Designing an antibody against a Trm112 family protein

The target is a Trm112 family protein from a Verrucomicrobiae bacterium: MSDVPLPHPEPELLAILRCPETGQPLSLADPARFEALRGLFPADPGEGGEIQGALIREDGRRAYPIRNGFPILLIDAAAKVDMDSTQPC

The starting antibody Fv, with heavy chain (HC) and light chain (LC) each numbered sequentially: VH: QVQLVESGGGVVQPGRSLRLSCAASGFTVSDYIMHWVRQAPGKGLEWVALILRSGSRTYYADSVKGRFTISRDNSKNTVYLQVNTLRAEDTALYYCARDRGPPGEPNDLAAAYWGQGTLVTVSS VL: QSVLTQPPSVSAAPGQMVTISCSGSSSNIDVTGASWYQHLPGTAPKLLIYDNNKRSSGIPDRFSGSKSGTSVTLGITGLQTGDEADYYCGTFDIRRLALVFGGGTKLTVL

The predicted pose of the binder on its target:
Amino acid sequence: MSDVPLPHPEPELLAILRCPETGQPLSLADPARFEALRGLFPADPGEGGEIQGALIREDGRRAYPIRNGFPILLIDAAAKVDMDSTQPC
Amino acid sequence: QVQLVESGGGVVQPGRSLRLSCAASGFTVSDYIMHWVRQAPGKGLEWVALILRSGSRTYYADSVKGRFTISRDNSKNTVYLQVNTLRAEDTALYYCARDRGPPGEPNDLAAAYWGQGTLVTVSS
Amino acid sequence: QSVLTQPPSVSAAPGQMVTISCSGSSSNIDVTGASWYQHLPGTAPKLLIYDNNKRSSGIPDRFSGSKSGTSVTLGITGLQTGDEADYYCGTFDIRRLALVFGGGTKLTVL
Repeated sequence: MSDVPLPHPEPELLAILRCPETGQPLSLADPARFEALRGLFPADPGEGGEIQGALIREDGRRAYPIRNGFPILLIDAAAKVDMDSTQPC
Repeated sequence: QVQLVESGGGVVQPGRSLRLSCAASGFTVSDYIMHWVRQAPGKGLEWVALILRSGSRTYYADSVKGRFTISRDNSKNTVYLQVNTLRAEDTALYYCARDRGPPGEPNDLAAAYWGQGTLVTVSS
Repeated sequence: QSVLTQPPSVSAAPGQMVTISCSGSSSNIDVTGASWYQHLPGTAPKLLIYDNNKRSSGIPDRFSGSKSGTSVTLGITGLQTGDEADYYCGTFDIRRLALVFGGGTKLTVL
């Protein structure tokens, strides 16, 4: 019998959140999407908490980490998800 | 017509417990996020607790965590607030409220329908 | 001190307009929708505005809401003596995982 705490608030509650940069809706990343994002988050400058999940912006271009059970909705904490849709300059 | 009727308030000594009830009509309580909000004499509104539509997940204000428990009984269409280890600062008019969001619609946390409140006075 | 900051009082004459401000932070107003409530003494609170600028059912269009950064504003035009009440802003705070209210603003219609 596990007493491991939930890594985030219920998705029903998370659905009220909006991106602080654009106001777009956010949604909880499924496990596969989260693993792809895990290495893209900026380093936490002095207060490590394991990243336990992510919220993806509706356009797919930003994701925000969930640390210690809390969404970190700060622009400089976001992972930038580059779409490989443009040619290199 | 949506109606919420709170009951179970009263005058109690510090350290005692009460169970507040919110009888709902005109809707099914399990289809909506339900809230408890209180107002102490001469003070503003203070959110106390909510219970989500799905499952039985609950959230509490820091001031009441570990002492208060929100629950619902779907067979009675009723929401409860168990208020334990009462303190003088818990003296307030306690409102039950239904969130605005209908079933299956986008979430917002806005208390659209309110009862009349039930008064809890904690006095020695 | 309330998590959301409102002026303690505002006043204006009948027929005039007034705004009520509500200042929050990056953990609440910046990332969620805010609501506004009217509270007349002896009655239950009444939802006026939700999701920053949407009017609740039955609320006349002289009530409006707006958001700028970490602040929201309630606007009331064509003031009536019946608008004299306490007004509260409220929103969800992601750090607290809780709803938070402002301290309230008493509107006096002179």

All structures and outcomes here are computed predictions, not laboratory measurements.

1. Problem: In the starting design, our first parent, HC L52 packs against target E10 and E12, and HC N107 hydrogen-bonds to the backbone of target E12. LC V31 pairs backbones with target R18 and touches P20 and L73, while LC I94 meets target L17, P71 and L73. Would HC L52M, HC N107G, LC V31N and LC I94L change binding? Solution: Yes, it is predicted to weaken, so the parent stays. LC N31 adds a hydrogen bond to the L73 backbone but gives up P20, LC L94 loses P71, and HC G107 loses the E12 bond. HC M52 trades E10 for L13. Thinner nonpolar packing may outweigh the new bond.

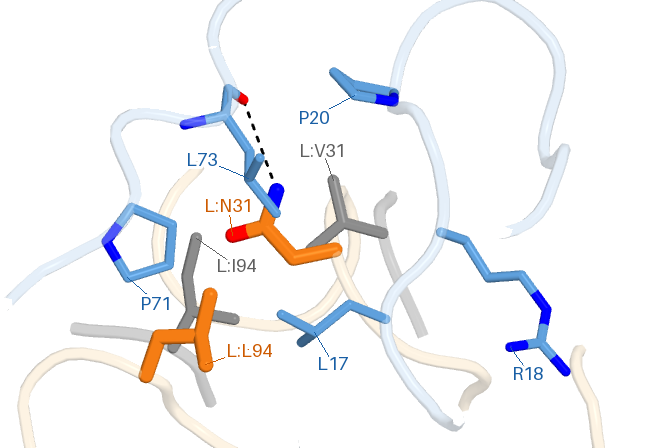
LC V31N and I94L near target L17, R18, P20, P71 and L73, with old side chains gray, new ones orange and target residues blue. Only one of the repeated predictions is pictured each time, with dashes for its possible hydrogen bonds; a bond that most other predictions lack is treated as absent in the text.

2. Problem: HC I33 rests on target E12, HC S54 grazes it, and LC V31 holds target R18, P20 and L73. Should we worry about HC I33L, HC S54D and LC V31E? Solution: Yes, predicted binding is far worse, and the parent stays. The variant has no reliable docked position, so its contacts cannot be read. An acid beside E12 and another against nonpolar P20 and L73 are both plausible liabilities.

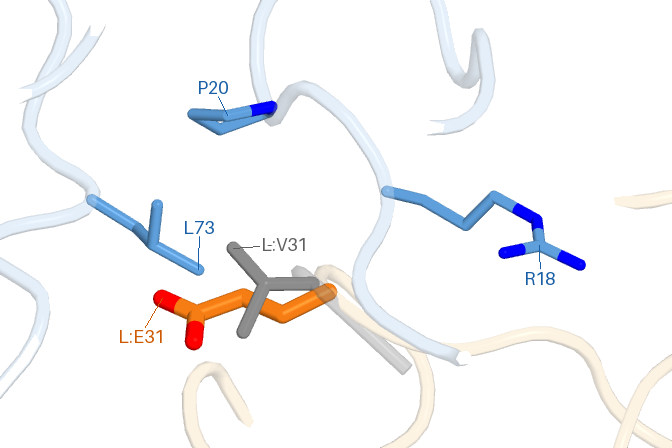
LC V31E with target R18, P20 and L73.

3. Problem: HC L52 and N107 contact target E12, HC L109 covers target L13 and I16, and LC L97 covers target P9 and F70. Are HC L52Y, N107Y and L109A with LC L97I enhancing, neutral or detrimental? Solution: Strongly detrimental to predicted affinity, so we keep the parent. Again no trustworthy complex emerges. The tyrosines might crowd the helix bearing E12, while alanine would leave its nonpolar face less covered.

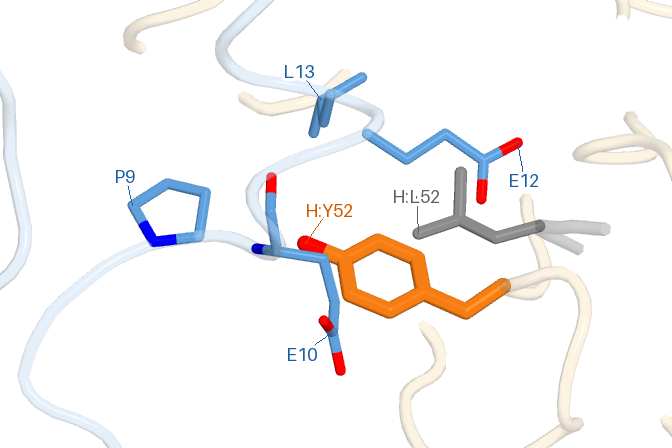
HC L52Y, laid onto the earlier design's pose, with target P9, E10, E12 and L13.

4. Problem: HC G55, in CDR-H2, has no lasting contact with the target. Would HC G55R make any difference? Solution: Yes, predicted binding is stronger, and this variant becomes the parent. The arginine only brushes target L6 and E10, but as the sole replacement it earns the credit. A positive charge near acidic E10 probably helps even without close packing.

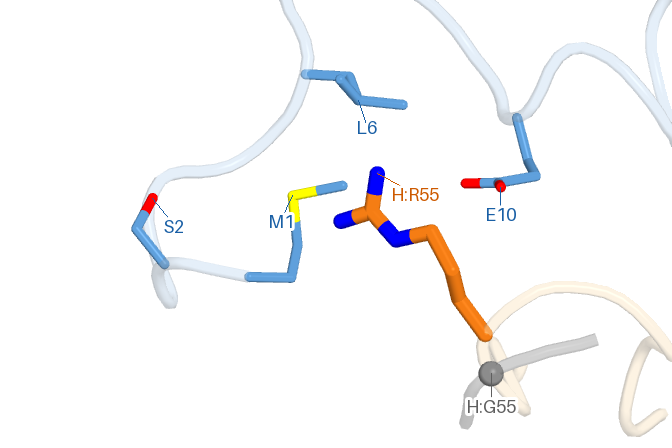
HC G55R with target M1, S2, L6 and E10.

5. Problem: HC S54 now hydrogen-bonds to target E10 and E12. In CDR-L1, LC D30 grazes target P20, and LC T32 grazes target I16 and L17. Might HC S54T, LC D30L and LC T32V damage binding? Solution: No, they are predicted to enhance it, and all are carried forward. HC T54 keeps the E12 bonds though not the one to E10, LC L30 settles on P20, and LC V32 packs against I16. HC N107 also gains a bond to E12. Matching nonpolar side chains to a nonpolar surface likely helps, though no replacement is isolated.

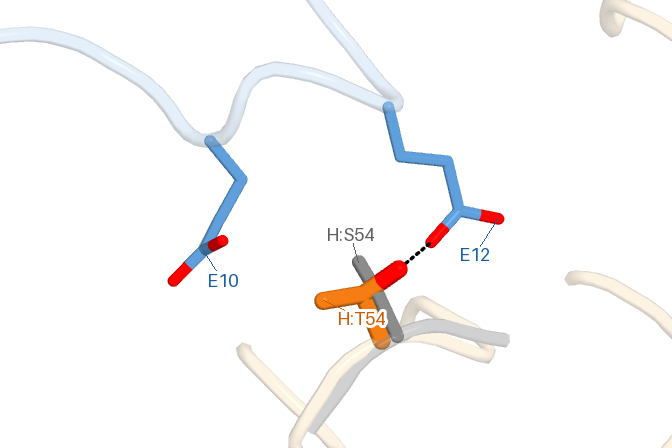
HC S54T with target E10 and E12.

6. Problem: HC R53 grips target E12 through a salt bridge and a backbone hydrogen bond. In CDR-L3, LC F92 lies on target L13 and I16, and LC I94 on target L17 and L73. How would you classify HC R53K with LC F92W and I94S? Solution: As highly detrimental in the prediction, so the parent stands. HC K53 keeps the backbone bond but not the salt bridge, and neither new LC residue holds a contact. HC R55 also loses the parent's salt bridge to target E10. Keeping a positive charge may not preserve the geometry, and the lost packing probably adds to the cost.

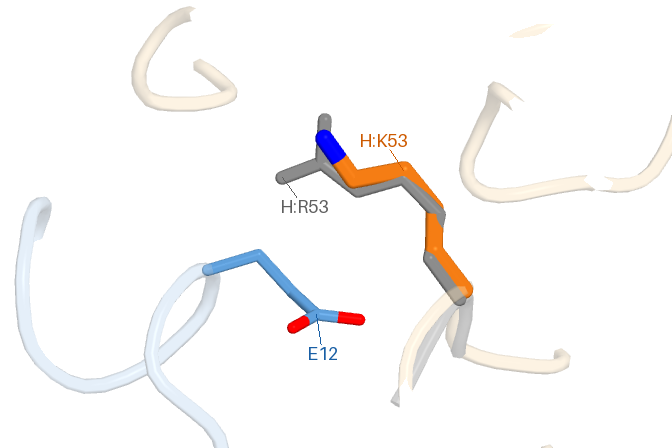
HC R53K with target E12, the old binder laid onto the new pose.

7. Problem: HC T54 hydrogen-bonds to target E12. LC I94 touches target L17 and L73, LC L97 touches target P9 and F70, and LC R95 skims F70. Would HC T54D with LC I94Q, R95K and L97Y bind differently? Solution: Yes, far more weakly by prediction, and the parent stays. HC D54 loses the E12 bonds, LC Q94 makes only glancing contact, and LC Y97 trades F70 for L13. LC K95 still skims F70. Repulsion from E12 and a polar group on a greasy patch are likely contributors.

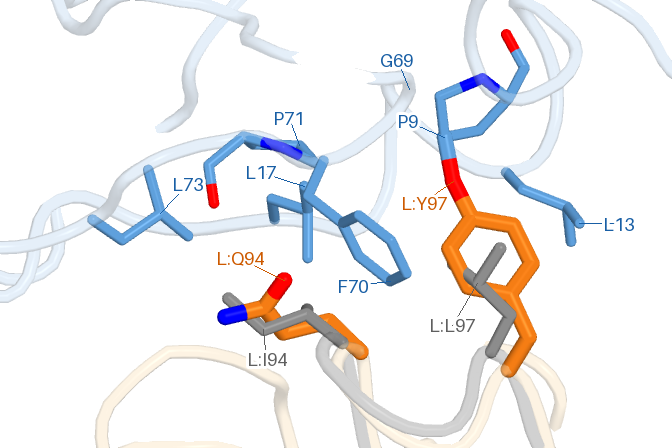
LC I94Q and L97Y with target P9, L13, L17, F70, P71 and L73.

8. Problem: HC R57 forms a salt bridge with target E10, LC V32 packs against target I16, and LC R95 skims target F70. Are HC R57Y, LC V32I and LC R95F cause for concern? Solution: Yes, binding is predicted to worsen, so we keep the parent. HC Y57 touches E10 but cannot pair with its charge. LC I32 reaches L17 as well, while LC F95 finds no stable contact. The lost salt bridge may outweigh the added packing.

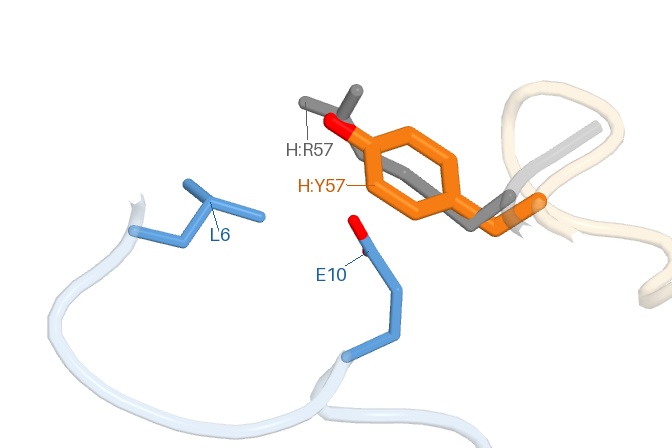
HC R57Y with target L6 and E10.

9. Problem: HC I33 and L52 both rest on target E12, the latter also on E10. LC I94 meets target L17 and L73, and LC L97 meets target P9 and F70. Do HC I33L and L52P with LC I94L and L97Y help, harm or do nothing? Solution: They harm predicted binding, and the parent remains. HC L33 retains E12, LC L94 adds P71, and LC Y97 swaps P9 for L13. HC P52 nearly leaves E12, and nearby HC T54 loses its hydrogen bonds there, suggesting that proline distorts CDR-H2.

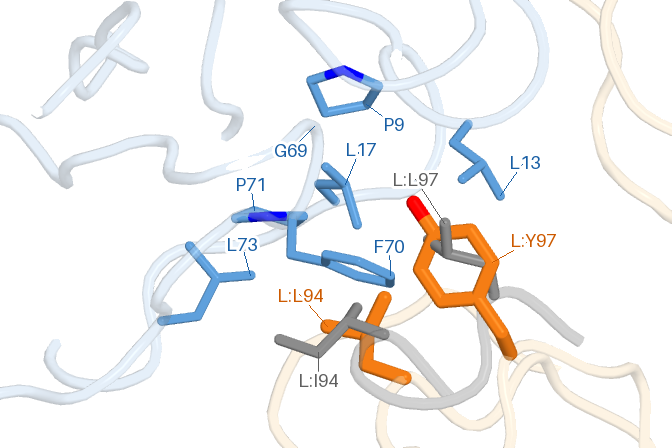
LC I94L and L97Y with target P9, L13, L17, F70, P71 and L73.

10. Problem: HC N107, in CDR-H3, hydrogen-bonds to target E12. Would HC N107D alone alter binding? Solution: No, predicted binding is essentially unchanged, so the parent stays. The aspartate gives up E12 and lies lightly against target R18. Either that bond matters little, or nearness to a positive charge offsets its loss.

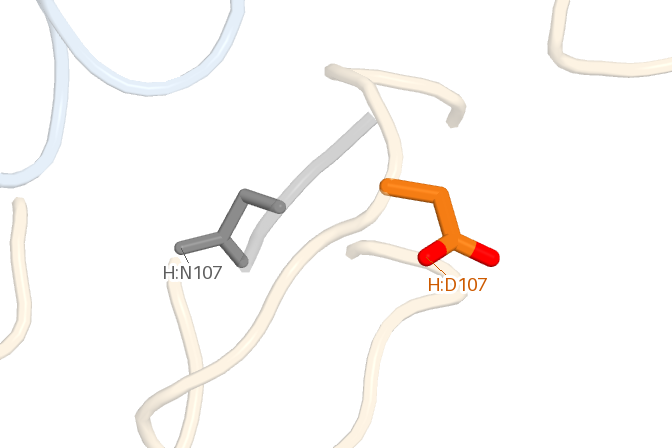
HC N107D, with the old binder laid onto the new pose and no target residue close enough to draw.

11. Problem: HC T54 bonds to target E12, LC V31 holds target R18, P20 and L73, and LC L97 covers target P9 and F70. Should we fear HC T54K, LC V31N and LC L97G? Solution: Yes, predicted binding falls sharply, and we keep the parent. HC K54 retains only its backbone bond to E12, forming no salt bridge. LC N31 adds a bond to the R18 backbone but loses P20, and LC G97 loses both partners. Extra positive charge and a new hydrogen bond apparently cannot repay the lost fit.

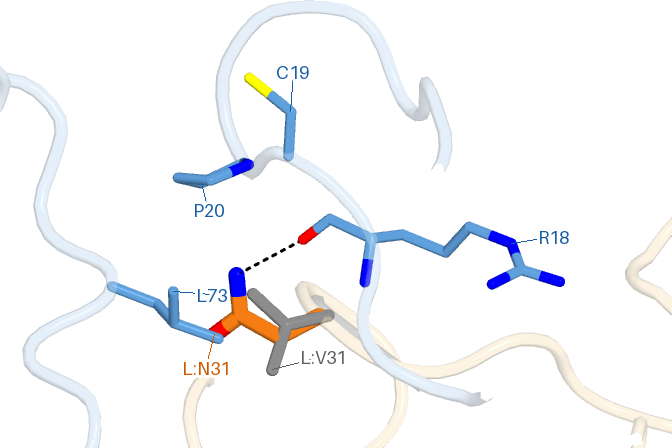
LC V31N with target R18, C19, P20 and L73.

12. Problem: LC L97 sits on target P9 and F70, whereas HC P102 and LC L99 have no persistent contacts. Are HC P102D, LC L97Q and LC L99V enhancing, neutral or detrimental? Solution: Detrimental to predicted affinity, so the parent stands. None of the new residues engages the target, and HC Y59 and N107 lose their bonds to target E10 and E12. Losing leucine's nonpolar contact is the simplest explanation, though the other replacements could affect loop shape.

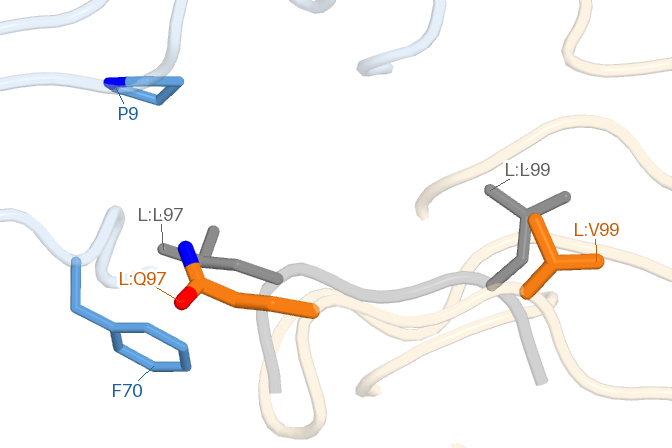
LC L97Q and L99V with target P9 and F70.

13. Problem: HC G101, HC P106 and LC S56 make no regular contact, while HC N107 bonds to target E12. Would HC G101N, P106M and N107D with LC S56P change binding? Solution: Yes, it is predicted to strengthen, and this variant becomes the parent. HC M106 spreads across target E12, L13, A15 and I16, and the HC D107 backbone bonds to target R18. HC N101 and LC P56 stay out of contact, and HC I33 loosens from E12. Since HC N107D alone is neutral, methionine lying along the helix is the likeliest source of the gain, although it is never tested alone.

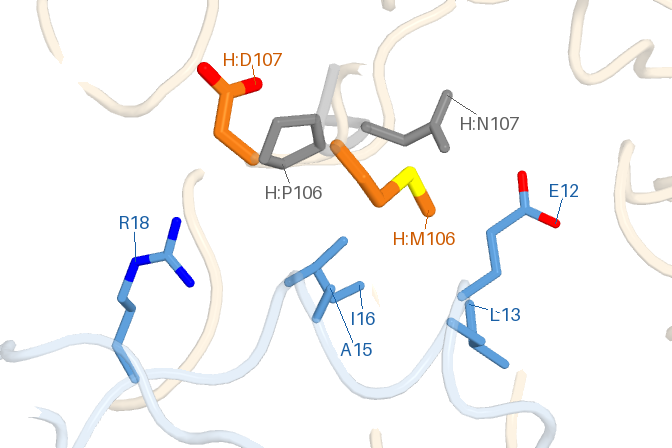
HC P106M and N107D with target E12, L13, A15, I16 and R18.

14. Problem: HC I33 now grazes target E12, HC R57 packs against target E10, HC M106 covers the helix from target E12 to I16, and LC L30 touches target P20. Could HC I33T, R57L and M106I with LC L30Y spoil binding? Solution: Yes, the predicted loss is large, so the parent stays. HC T33 gains a hydrogen bond to E12, and HC L57 and LC Y30 keep their partners. But HC I106 only skims the helix, and HC R53 loses its backbone bond to E12. Branched isoleucine may lack methionine's reach, and removing a positive charge near E10 may also hurt.

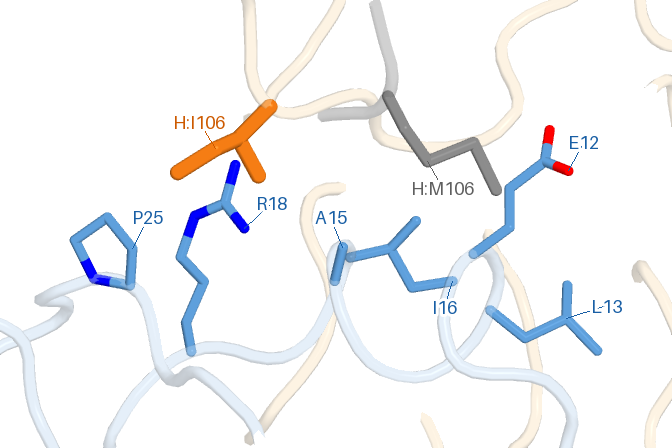
HC M106I with target E12, L13, A15, I16 and R18.

15. Problem: HC R53 forms a salt bridge with target E12, HC D108 brushes target I16, and LC L30 rests on target P20. How do we classify HC R53S, HC D108H and LC L30F? Solution: As severely detrimental to predicted binding, and the parent remains. HC S53 hydrogen-bonds to E12 without the charge pairing, and HC H108 still brushes I16. LC F30 leaves P20, and LC V31 loses its backbone bond to target R18. Weakening both the acidic site and the CDR-L1 contact probably explains the fall.

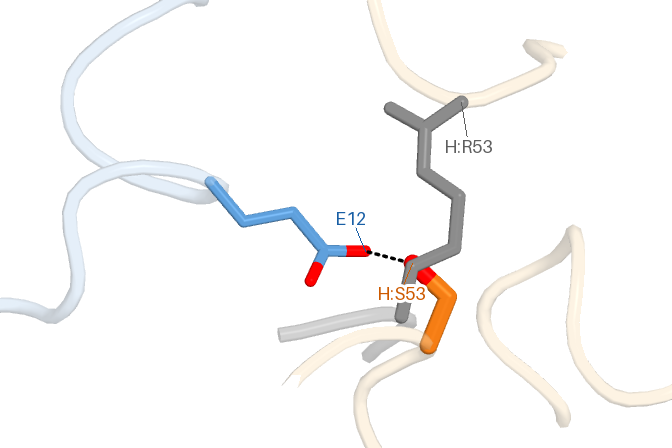
HC R53S with target E12.

16. Problem: HC R57 touches target E10, HC Y59 bonds to the E10 backbone and packs against target L13, and HC L109 meets target I16. LC V31 holds target R18, P20 and L73. Would HC R57Y, Y59W and L109F with LC V31M bind differently? Solution: Yes, much more weakly by prediction, so we keep the parent. No dependable binding arrangement is found. Bulkier groups may crowd the interface, and tryptophan lacks tyrosine's hydroxyl, but there are no contacts to confirm either idea.

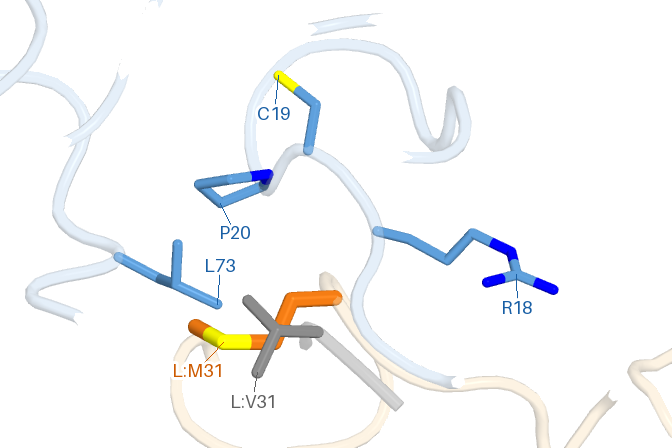
LC V31M with target R18, C19, P20 and L73.

17. Problem: HC R55 forms a salt bridge with target E10. LC L30 touches target P20, LC V32 touches target I16, and LC R95 skims target F70. Need we worry about HC R55N with LC L30I, V32L and R95I? Solution: Yes, predicted binding is far worse, and the parent stays. The LC contacts survive, with LC L32 adding L17. HC N55, however, offers E10 only a hydrogen bond, and HC R53 loses its backbone bond to target E12. Lost charge pairing is the likely cause, consistent with the gain from HC G55R alone.

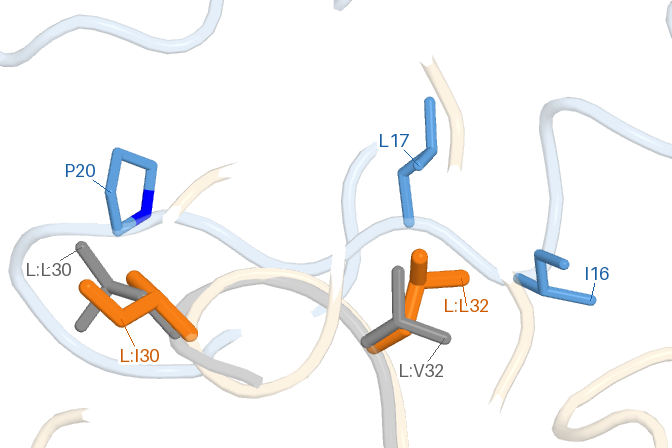
LC V32L and L30I with target I16, L17 and P20.

The best design is variant 13, predicted to bind far better than the start. It carries HC S54T, G55R, G101N, P106M and N107D, with LC D30L, T32V and S56P.

Its sequence is: VH: QVQLVESGGGVVQPGRSLRLSCAASGFTVSDYIMHWVRQAPGKGLEWVALILRTRSRTYYADSVKGRFTISRDNSKNTVYLQVNTLRAEDTALYYCARDRNPPGEMDDLAAAYWGQGTLVTVSS VL: QSVLTQPPSVSAAPGQMVTISCSGSSSNILVVGASWYQHLPGTAPKLLIYDNNKRPSGIPDRFSGSKSGTSVTLGITGLQTGDEADYYCGTFDIRRLALVFGGGTKLTVL

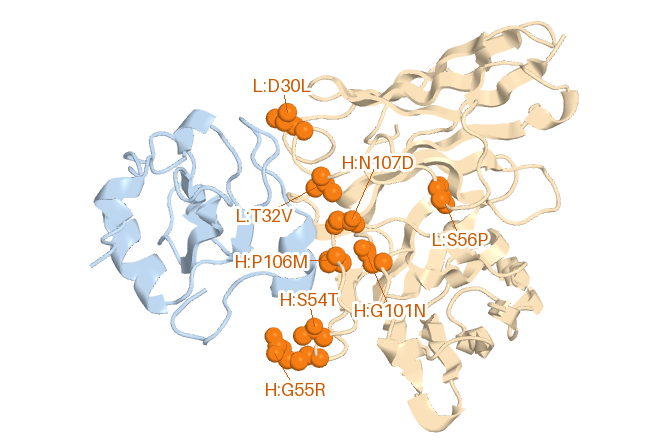
The final complex, with the target pale blue, the binder pale orange and side chains that differ from the start as orange spheres.

What does this target want from a binder? At its acidic E10 and E12, the predictions favor a positively charged CDR-H2: arginine at HC 53, 55 and 57, a small hydroxyl-bearing residue at HC 54, and HC L52 and Y59 for packing and a bond to the E10 backbone. Along the helix bearing target L13, A15 and I16, they favor nonpolar cover from HC M106, HC L109, LC V32 and LC F92. On the target's loops, they favor moderately sized aliphatic side chains: LC L30 and V31 on P20, LC I94 on L17 and L73, and LC L97 on P9 and F70, with LC V31 keeping its backbone bond to R18.

The predictions disfavor aspartate at HC 54, proline at HC 52, loss of the CDR-H2 arginines, polar residues on the nonpolar patches, and larger aromatics at positions that already fit. Most of these lessons come from combined replacements, and HC G55R is the only predicted gain traced to a single one.